Designing a minibinder against ferrous iron transport protein A

The target is ferrous iron transport protein A from Actinomycetes.

Target sequence: MPVPDPAVPPSDPGPVGSPTTGSTEAPGPGPADRLRATAPGTRVVVRSRIVSGFTDTLGELRSCDGTVAVIDTRGGPAQVVVAHVVAMRIVPPPPPRRSQRVPPG

Starting minibinder: EEDDFFNNFDFDNLDAGQIPFMANILVQEYDYSKEEATSLAKKIYQKNGGKPLTLDQFFEKVAELD

Predicted structure:
């Protein structure tokens, strides 16, 4: 009886369903975890690891299933492997288009 | 320094080495030509006193361009 769990005490699974859950993690989440927690419709810029180095994807987050995020970029929808993300930031929406600035072509 | 550029890159510490990144944003999201975007990114960086910008500061200065 006086011998408690000898290896490690179990932590509570965390307070869930409570609006006061914001202080359960001391170290900040990595960029992949921040991307997973980002609401769809948020504009983001992410830097992802690729075989040749890194690439940057900027656009509006459409969806994220925890493994792949779909970001709507000007070049079309881009799939970003969330585990490869090394940096992530929320960005403001672009200004209104300056339609008369687009050159012919 | 290469490690910071590739592994520990910080979108809130945009120094002169990040001018190509800032220019790419201007091309892709703001419809600037590559030449205009590079010139504007340099101007924005210099307006910040030649000091690194946060991403928020960068976008604020972009919004001021027009």
């Amino acid at each position: 009886m006086p011998v408690p769990d000898p290896a490690v005490p179990p932590s509570d699974p965390g307070p869930v369903g409570s609006p006061t859950t914001g202080s359960t993690e001391a170290p900040g989440p990595g960029p992949a975890d921040r991307l997973r927690a980002t609401a769809p419709g948020t504009r983001v810029v992410v830097r992802s690891r690729i075989v040749s180095g890194f690439t940057d994807t900027l656009g509006e987050l459409r969806s994220c299933d925890g493994t792949v995020a779909v970001i709507d970029t000007r070049g079309g929808p881009a799939q970003v492997v969330v585990a490869h993300v090394v940096a992530m930031r929320i960005v403001p929406p672009p200004p209104p288009r300056r339609s008369q600035r687009v050159p012919p072509g | 320094e290469e490690d910071d550029f590739f592994n520990n890159f910080d979108f809130d510490n945009l120094d002169a080495g990040q001018i190509p990144f800032m220019a790419n944003i201007l091309v892709q999201e703001y419809d600037y030509s590559k030449e205009e975007a590079t010139s504007l990114a340099k101007k924005i960086y210099q307006k910040n006193g030649g000091k690194p910008l946060t991403l928020d500061q960068f976008f604020e200065k972009v919004a001021e361009l027009d």

All structures and outcomes here are computed rather than measured, so every statement about binding is a prediction.

The first design carries F5E, F6A, D12L and Q28N, and is predicted to bind worse than its parent, the starting sequence. In the parent, Phe6 rests against the target's Phe54, Asp12 forms a salt bridge with the target's Arg89, and Gln28 has a backbone hydrogen bond to the target's Arg74. Phe5 has no steady contact. Losing the ring at 6 or the charge at 12 could matter, but the mutant cannot be placed reliably, so the cause stays open. The parent is kept.

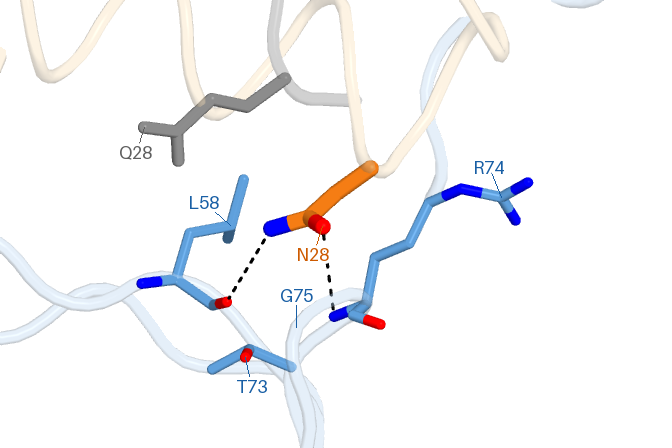
Q28N near the target's Leu58 and Arg74, with the old side chain in gray, the new one in orange and target residues in blue. Only one of the repeated predictions is pictured each time, with dashes for its possible hydrogen bonds; the text follows the consensus of the predictions, so the two can differ.

Per the model, Y30R probably leaves recognition of the target intact. Tyr30, in the binder's first helix, lies against the target's Pro95. Arginine keeps that contact and reaches the target's Arg98, while the binder's Asp66 stops lying against Arg98. The exchange may simply be even, and the parent stays.

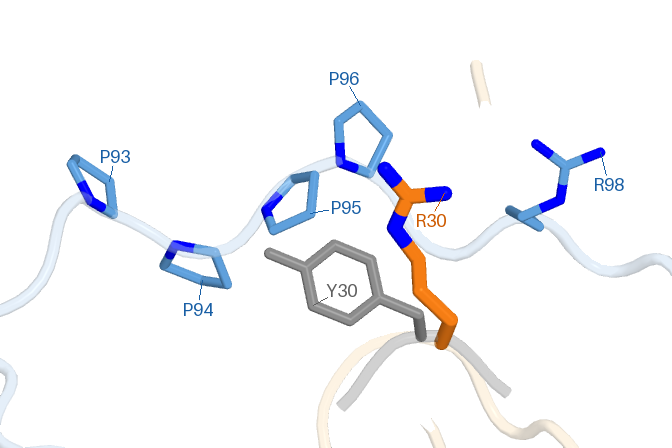
Y30R beside the target's Pro93 to Pro96 and Arg98.

A design with F11L, D12S, E29D and F59T is likely a far looser binder than the parent, and has no trustworthy pose. The parent's Phe11 lies across the target strands holding Val45 to Arg47 and Ala87 to Arg89, and its Phe59 covers the target's Val91 and Pro92. Its Asp12 and Glu29 pair with the target's Arg89 and Arg43. Shrinking both rings while disturbing both charge pairs plausibly removes too much, though no one mutation can be blamed.

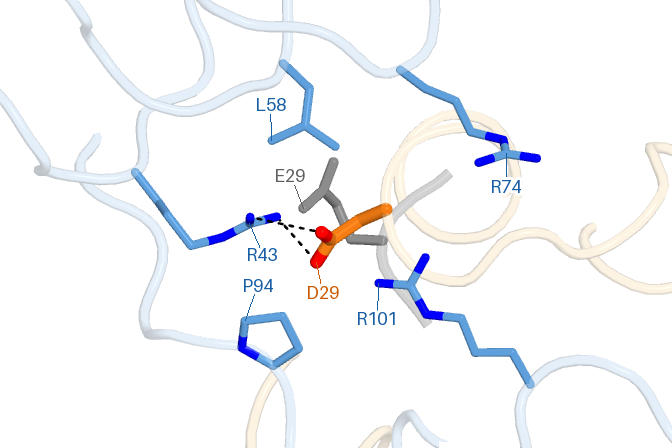
E29D with the target's Arg43, Leu58 and Arg74.

The predicted effect of D10S with E29A is to improve binding. Asp10 has no steady contact, and serine only grazes the target's Arg47 and Ala87. Glu29 gives up its salt bridge to the target's Arg43, but Ala29 sits against that arginine and hydrogen bonds to it through backbone. The pose shifts: the binder's Phe9 meets the target's Phe54, Gln28 meets Leu58, and Tyr30 hydrogen bonds to the backbone of Pro92, while some other contacts lapse. A better overall fit may outweigh a salt bridge. Both mutations enter the new parent.

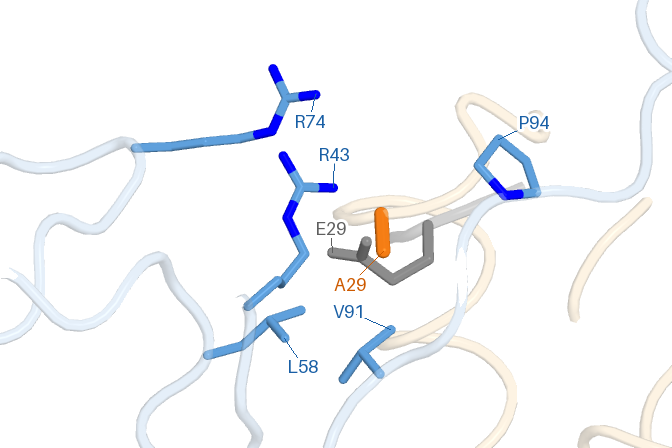
E29A with the target's Arg43, Leu58 and Arg74.

When F9Y and F21Y are introduced, predicted binding declines. Phe9 touches the target's Phe54 and Val86 and has a backbone hydrogen bond to Arg47; tyrosine keeps only Val86. At 21, tyrosine gains a hydrogen bond to the target's Asp56 but leaves Val45. The binder's Gln18 and Gln28 also lose their bonds to the target's Arg47 and Arg74. One new polar contact apparently does not repay these losses, and the parent stands.

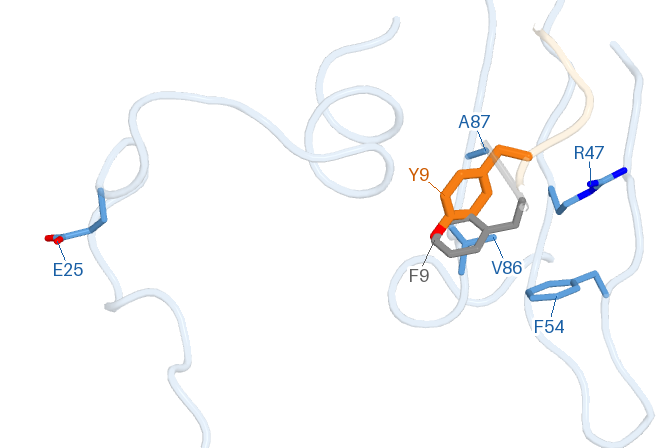
F9Y among the target's Arg47, Phe54 and Val86.

Together, F6L, F9Y, F59D and A63N make the binder bind far worse in the prediction, with no dependable pose. In the parent, Phe6 has no steady contact and Ala63 only brushes the target's Pro95, whereas Phe9 and Phe59 both cover nonpolar surface. Putting a charged aspartate against the target's Val91 and Pro92 is a reasonable suspect, but it is not tested alone.

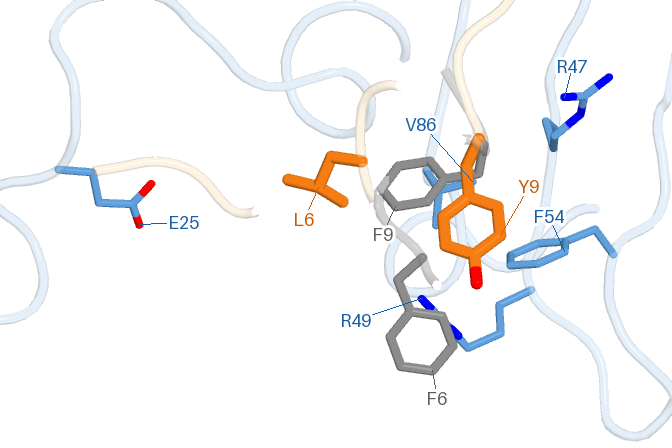
F9Y and F6L near the target's Arg47, Phe54 and Val86.

According to the model, D66W probably makes no difference to recognition. The binder's last residue moves from the target's Arg97 to Pro95. A ring suits proline, but at a presumably mobile chain end, swapping one contact for another may gain little. The mutation is not kept.

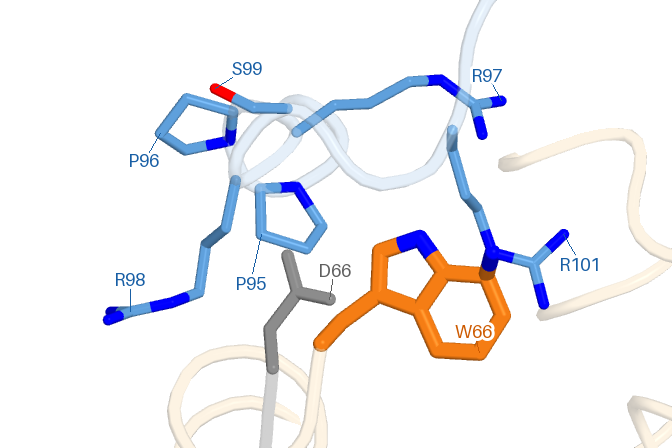
D66W beside the target's Pro95 to Arg98.

The design with F11Y and Y30R is likely looser than the parent. Tyr11 keeps most of the phenylalanine's contacts and adds hydrogen bonds to the target's Asp56 and the backbone of Val46 and Arg47. Arg30, however, retains only the target's Pro95, losing Pro93, Pro94 and the bond to Pro92. The pose shifts, separating the binder's Phe9 from the target's Phe54. Y30R was neutral earlier, but Tyr30 does more in this parent, so replacing it may now cost more. Neither mutation is kept.

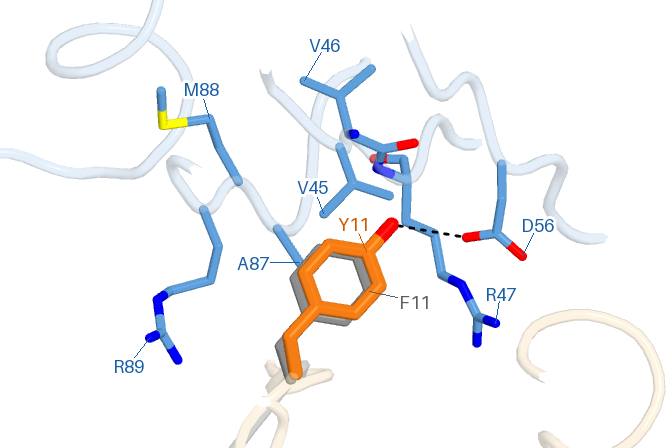
F11Y with the target's Val45 to Arg47, Asp56 and Ala87 to Arg89.

What D3Y, D4Y, F11Y and D66A do to modelled binding is improve it. Neither aspartate near the N-terminus has a steady contact, whereas Tyr3 lies against the target's Phe54 and Tyr4 skims Gly53. Ala66 trades the target's Arg97 for Pro95. Tyr11 again hydrogen bonds to the target's Asp56 and the backbone of Val46 and Arg47, this time with all its packing preserved. The site seems to suit a ring with a polar tip, though the credit belongs to the set. All four pass into the new parent.

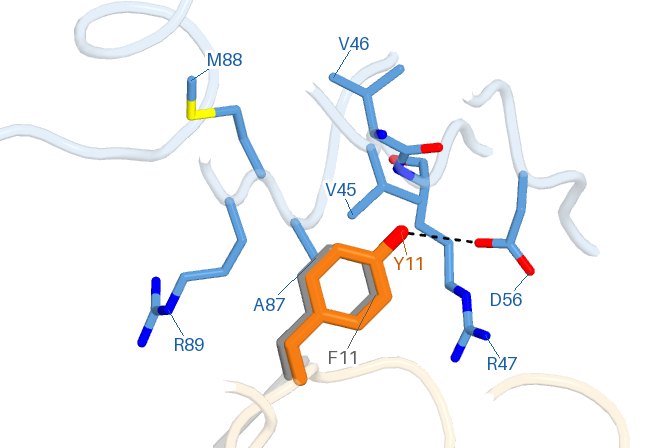
F11Y between the target's Val45 to Arg47 and Ala87 to Arg89, with Asp56 also drawn.

With A66R, binding is predicted to decline. Like alanine, arginine touches the target's Pro95, and it adds a hydrogen bond to that residue's backbone. It also brings a positive charge close to the target's Arg97, and repulsion may outweigh the new bond. The binder's Val62 loses Pro95, and Phe9 loses its bond to the target's Arg47. Ala66 stays.

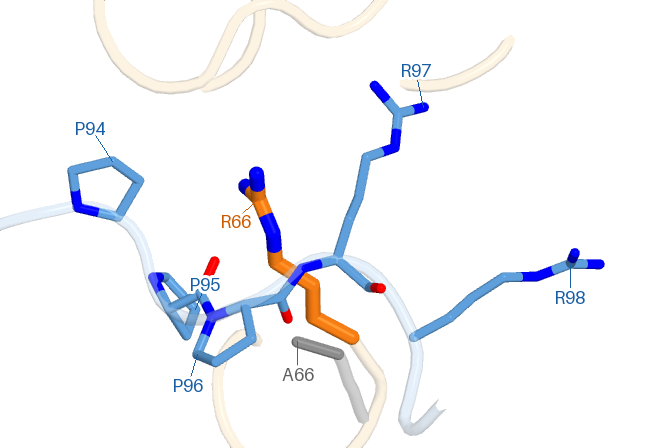
A66R beside the target's Pro94 to Arg98.

Y4H makes the binder a worse partner in the model. Tyr4 only skims the target's Gly53, and histidine has no steady contact, so the local change explains little. The pose shifts, however: the binder's Phe9 leaves the target's Phe54 and Val86 for Arg47, and Gln18 loses its hydrogen bond to Arg47. Tyr4 may help position the loop, and it is retained.

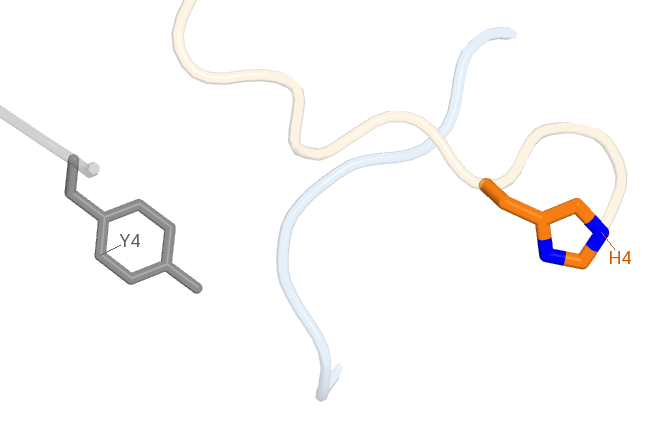
Y4H, with the old binder laid onto the new pose and no target residue close enough to draw.

Per the model, E1S probably enhances recognition of the target. Glu1 has no steady contact, and serine makes only a glancing one with the target's Phe54. Removing a negative charge from an acidic N-terminus might help, but the contacts do not explain the gain. This design becomes the parent.

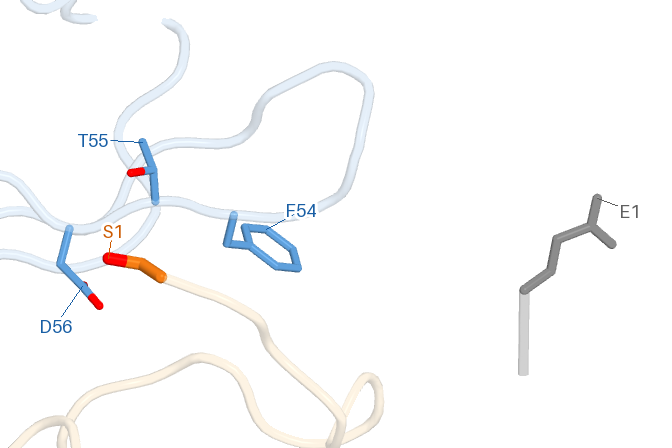
E1S near the target's Phe54, Thr55 and Asp56, with the old binder laid onto the new pose.

Combining F9Y, S10A, D56F and L65G gives a binder that is likely far looser than the parent. Tyr9 keeps the target's Phe54 but loses Val86 and the bond to Arg47, while position 10 remains marginal. In the third helix, the binder's Asp56 gives up its salt bridge to the target's Arg89, and Leu65 its backbone hydrogen bond to Arg98. Neither replacement makes a steady contact. Several supports go at once, which probably explains the size of the drop, and the parent is kept.

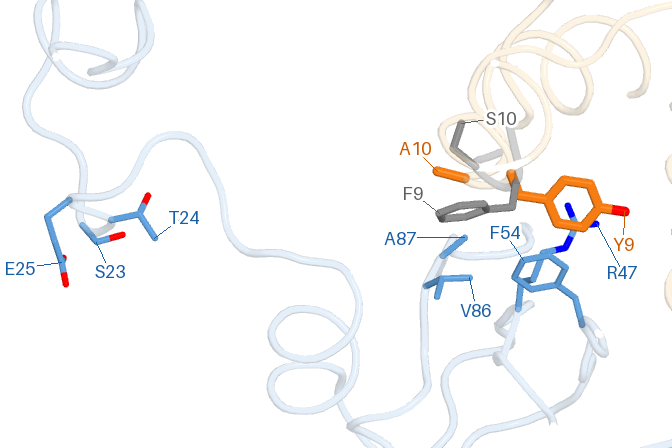
F9Y and S10A near the target's Arg47, Phe54, Val86 and Ala87.

The computed effect of Y3W is to reduce binding greatly. In this parent, Tyr3 no longer has a steady contact. Tryptophan lies against the target's Asp56 and Leu58 and makes backbone hydrogen bonds with Thr55 and Asp56, and the binder's Tyr4 and Phe5 gain contacts too. But Phe9 loses the target's Phe54 and Val86, and Gln18 loses Arg47. As with Y4H, the N-terminus seems to disturb more valuable interactions, so added contacts need not mean a better design. Tyr3 stays.

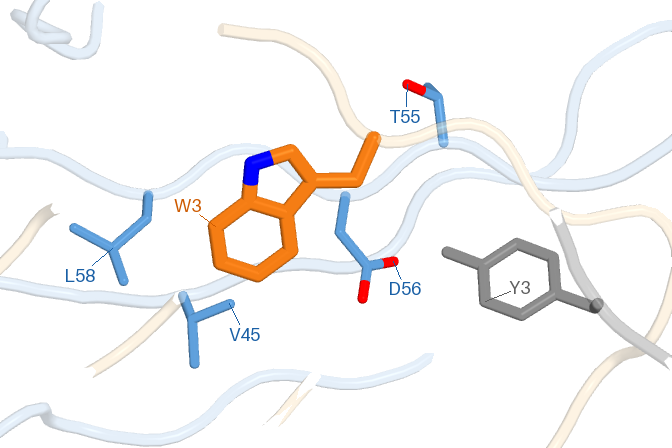
Y3W with the target's Val45, Thr55, Asp56 and Leu58, the old binder laid onto the new pose.

When F9I and A66L are introduced, predicted binding declines. Ile9 still meets the target's Phe54 and Val86, and Leu66 still meets Pro95, but their backbone hydrogen bonds to Arg47 and Arg101, respectively, disappear. Nonpolar character alone seems insufficient, as side-chain shape may also determine where the backbone lies. Neither mutation is adopted.

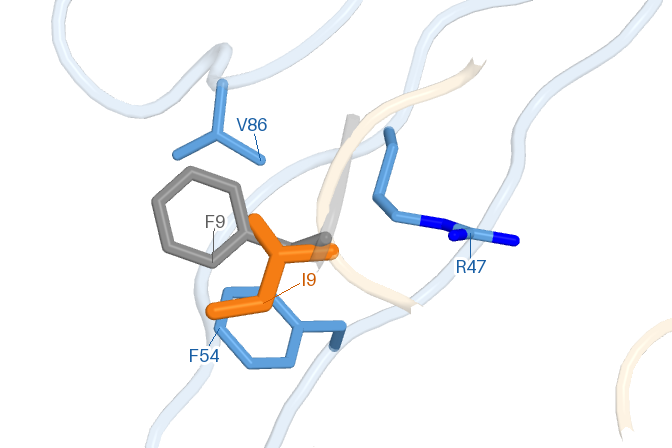
F9I with the target's Arg47, Phe54 and Val86, the old binder laid onto the new pose.

F9Y, A29S, Y32L and F59Y together make the binder bind far worse by prediction. The tyrosines at 9 and 59 preserve the parent's contacts. Ser29 hydrogen bonds to the target's Arg43 but no longer nestles against it or Leu58, and Leu32 loses the contact Tyr32 has with the target's Arg97. The pose shifts, taking Gln28's bond to the target's Arg74 and Tyr30's hold on Pro92 and Pro93. The losses cluster around the end of the first helix, suggesting the trouble lies there. The parent remains.

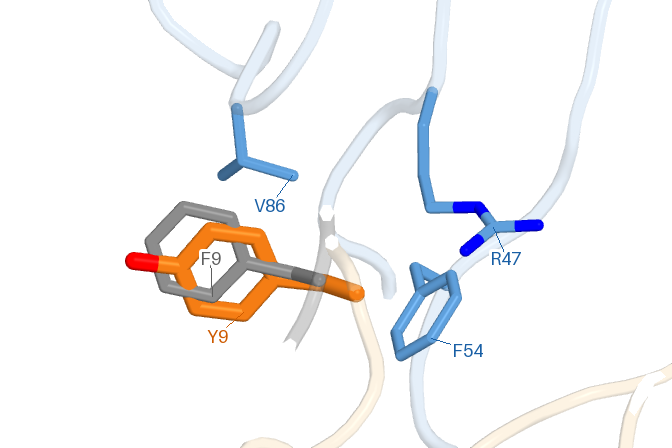
F9Y with the target's Arg47, Phe54 and Val86, the old binder laid onto the new pose.

In the model, D31M probably leaves recognition intact. Asp31 forms a salt bridge with the target's Arg74, while methionine only brushes Arg97, and the binder's Gln28 loses its bond to Arg74 as well. These interactions appear dispensable here, perhaps because water competes for them. With no gain, Asp31 is kept.

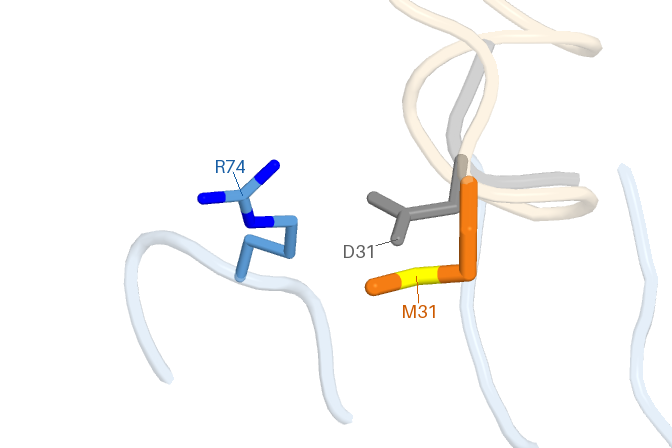
D31M beside the target's Arg74.

The best design is therefore the one produced by E1S, which also carries D3Y, D4Y, D10S, F11Y, E29A and D66A. It is predicted to bind far better than the start, with a confidently modelled interface.

Final minibinder: SEYYFFNNFSYDNLDAGQIPFMANILVQAYDYSKEEATSLAKKIYQKNGGKPLTLDQFFEKVAELA

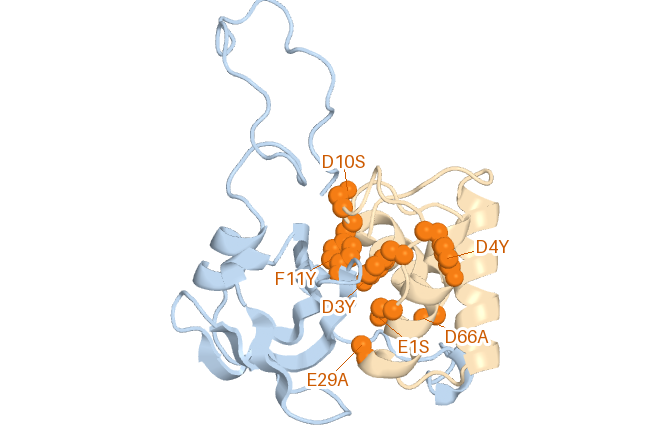
The whole final complex, with the target in pale blue, the binder in pale orange and side chains that differ from the start as orange spheres.

The predictions favor a binder that lays rings on this target's strands and proline-rich tail. The binder's Tyr11 spans the target's Val45 to Arg47 and Ala87 to Arg89, with hydrogen bonds that include the target's Asp56. Phe9 covers the target's Phe54 and Val86, Phe21 covers Val45, Tyr30 follows Pro92 to Pro95, and Phe59 covers Val91 and Pro92. Every design replacing Phe9 fares worse, though always with other mutations present.

Around these rings, the predictions favor alanine at binder position 29 against the target's Arg43 and Leu58, and retain acids at binder positions 12 and 56 facing the target's Arg89. Not every arginine needs an acidic partner, since the salt bridges to Arg43 and Arg74 can be given up. Serine at 1 and tyrosine at 3 and 4 are preferred over the alternatives tried, despite little direct contact. What the predictions disfavor is a positive charge at binder position 66 near the target's Arg97, removal of several rings or salt bridges at once, and N-terminal changes that draw Phe9 away from the target's Phe54 and Val86.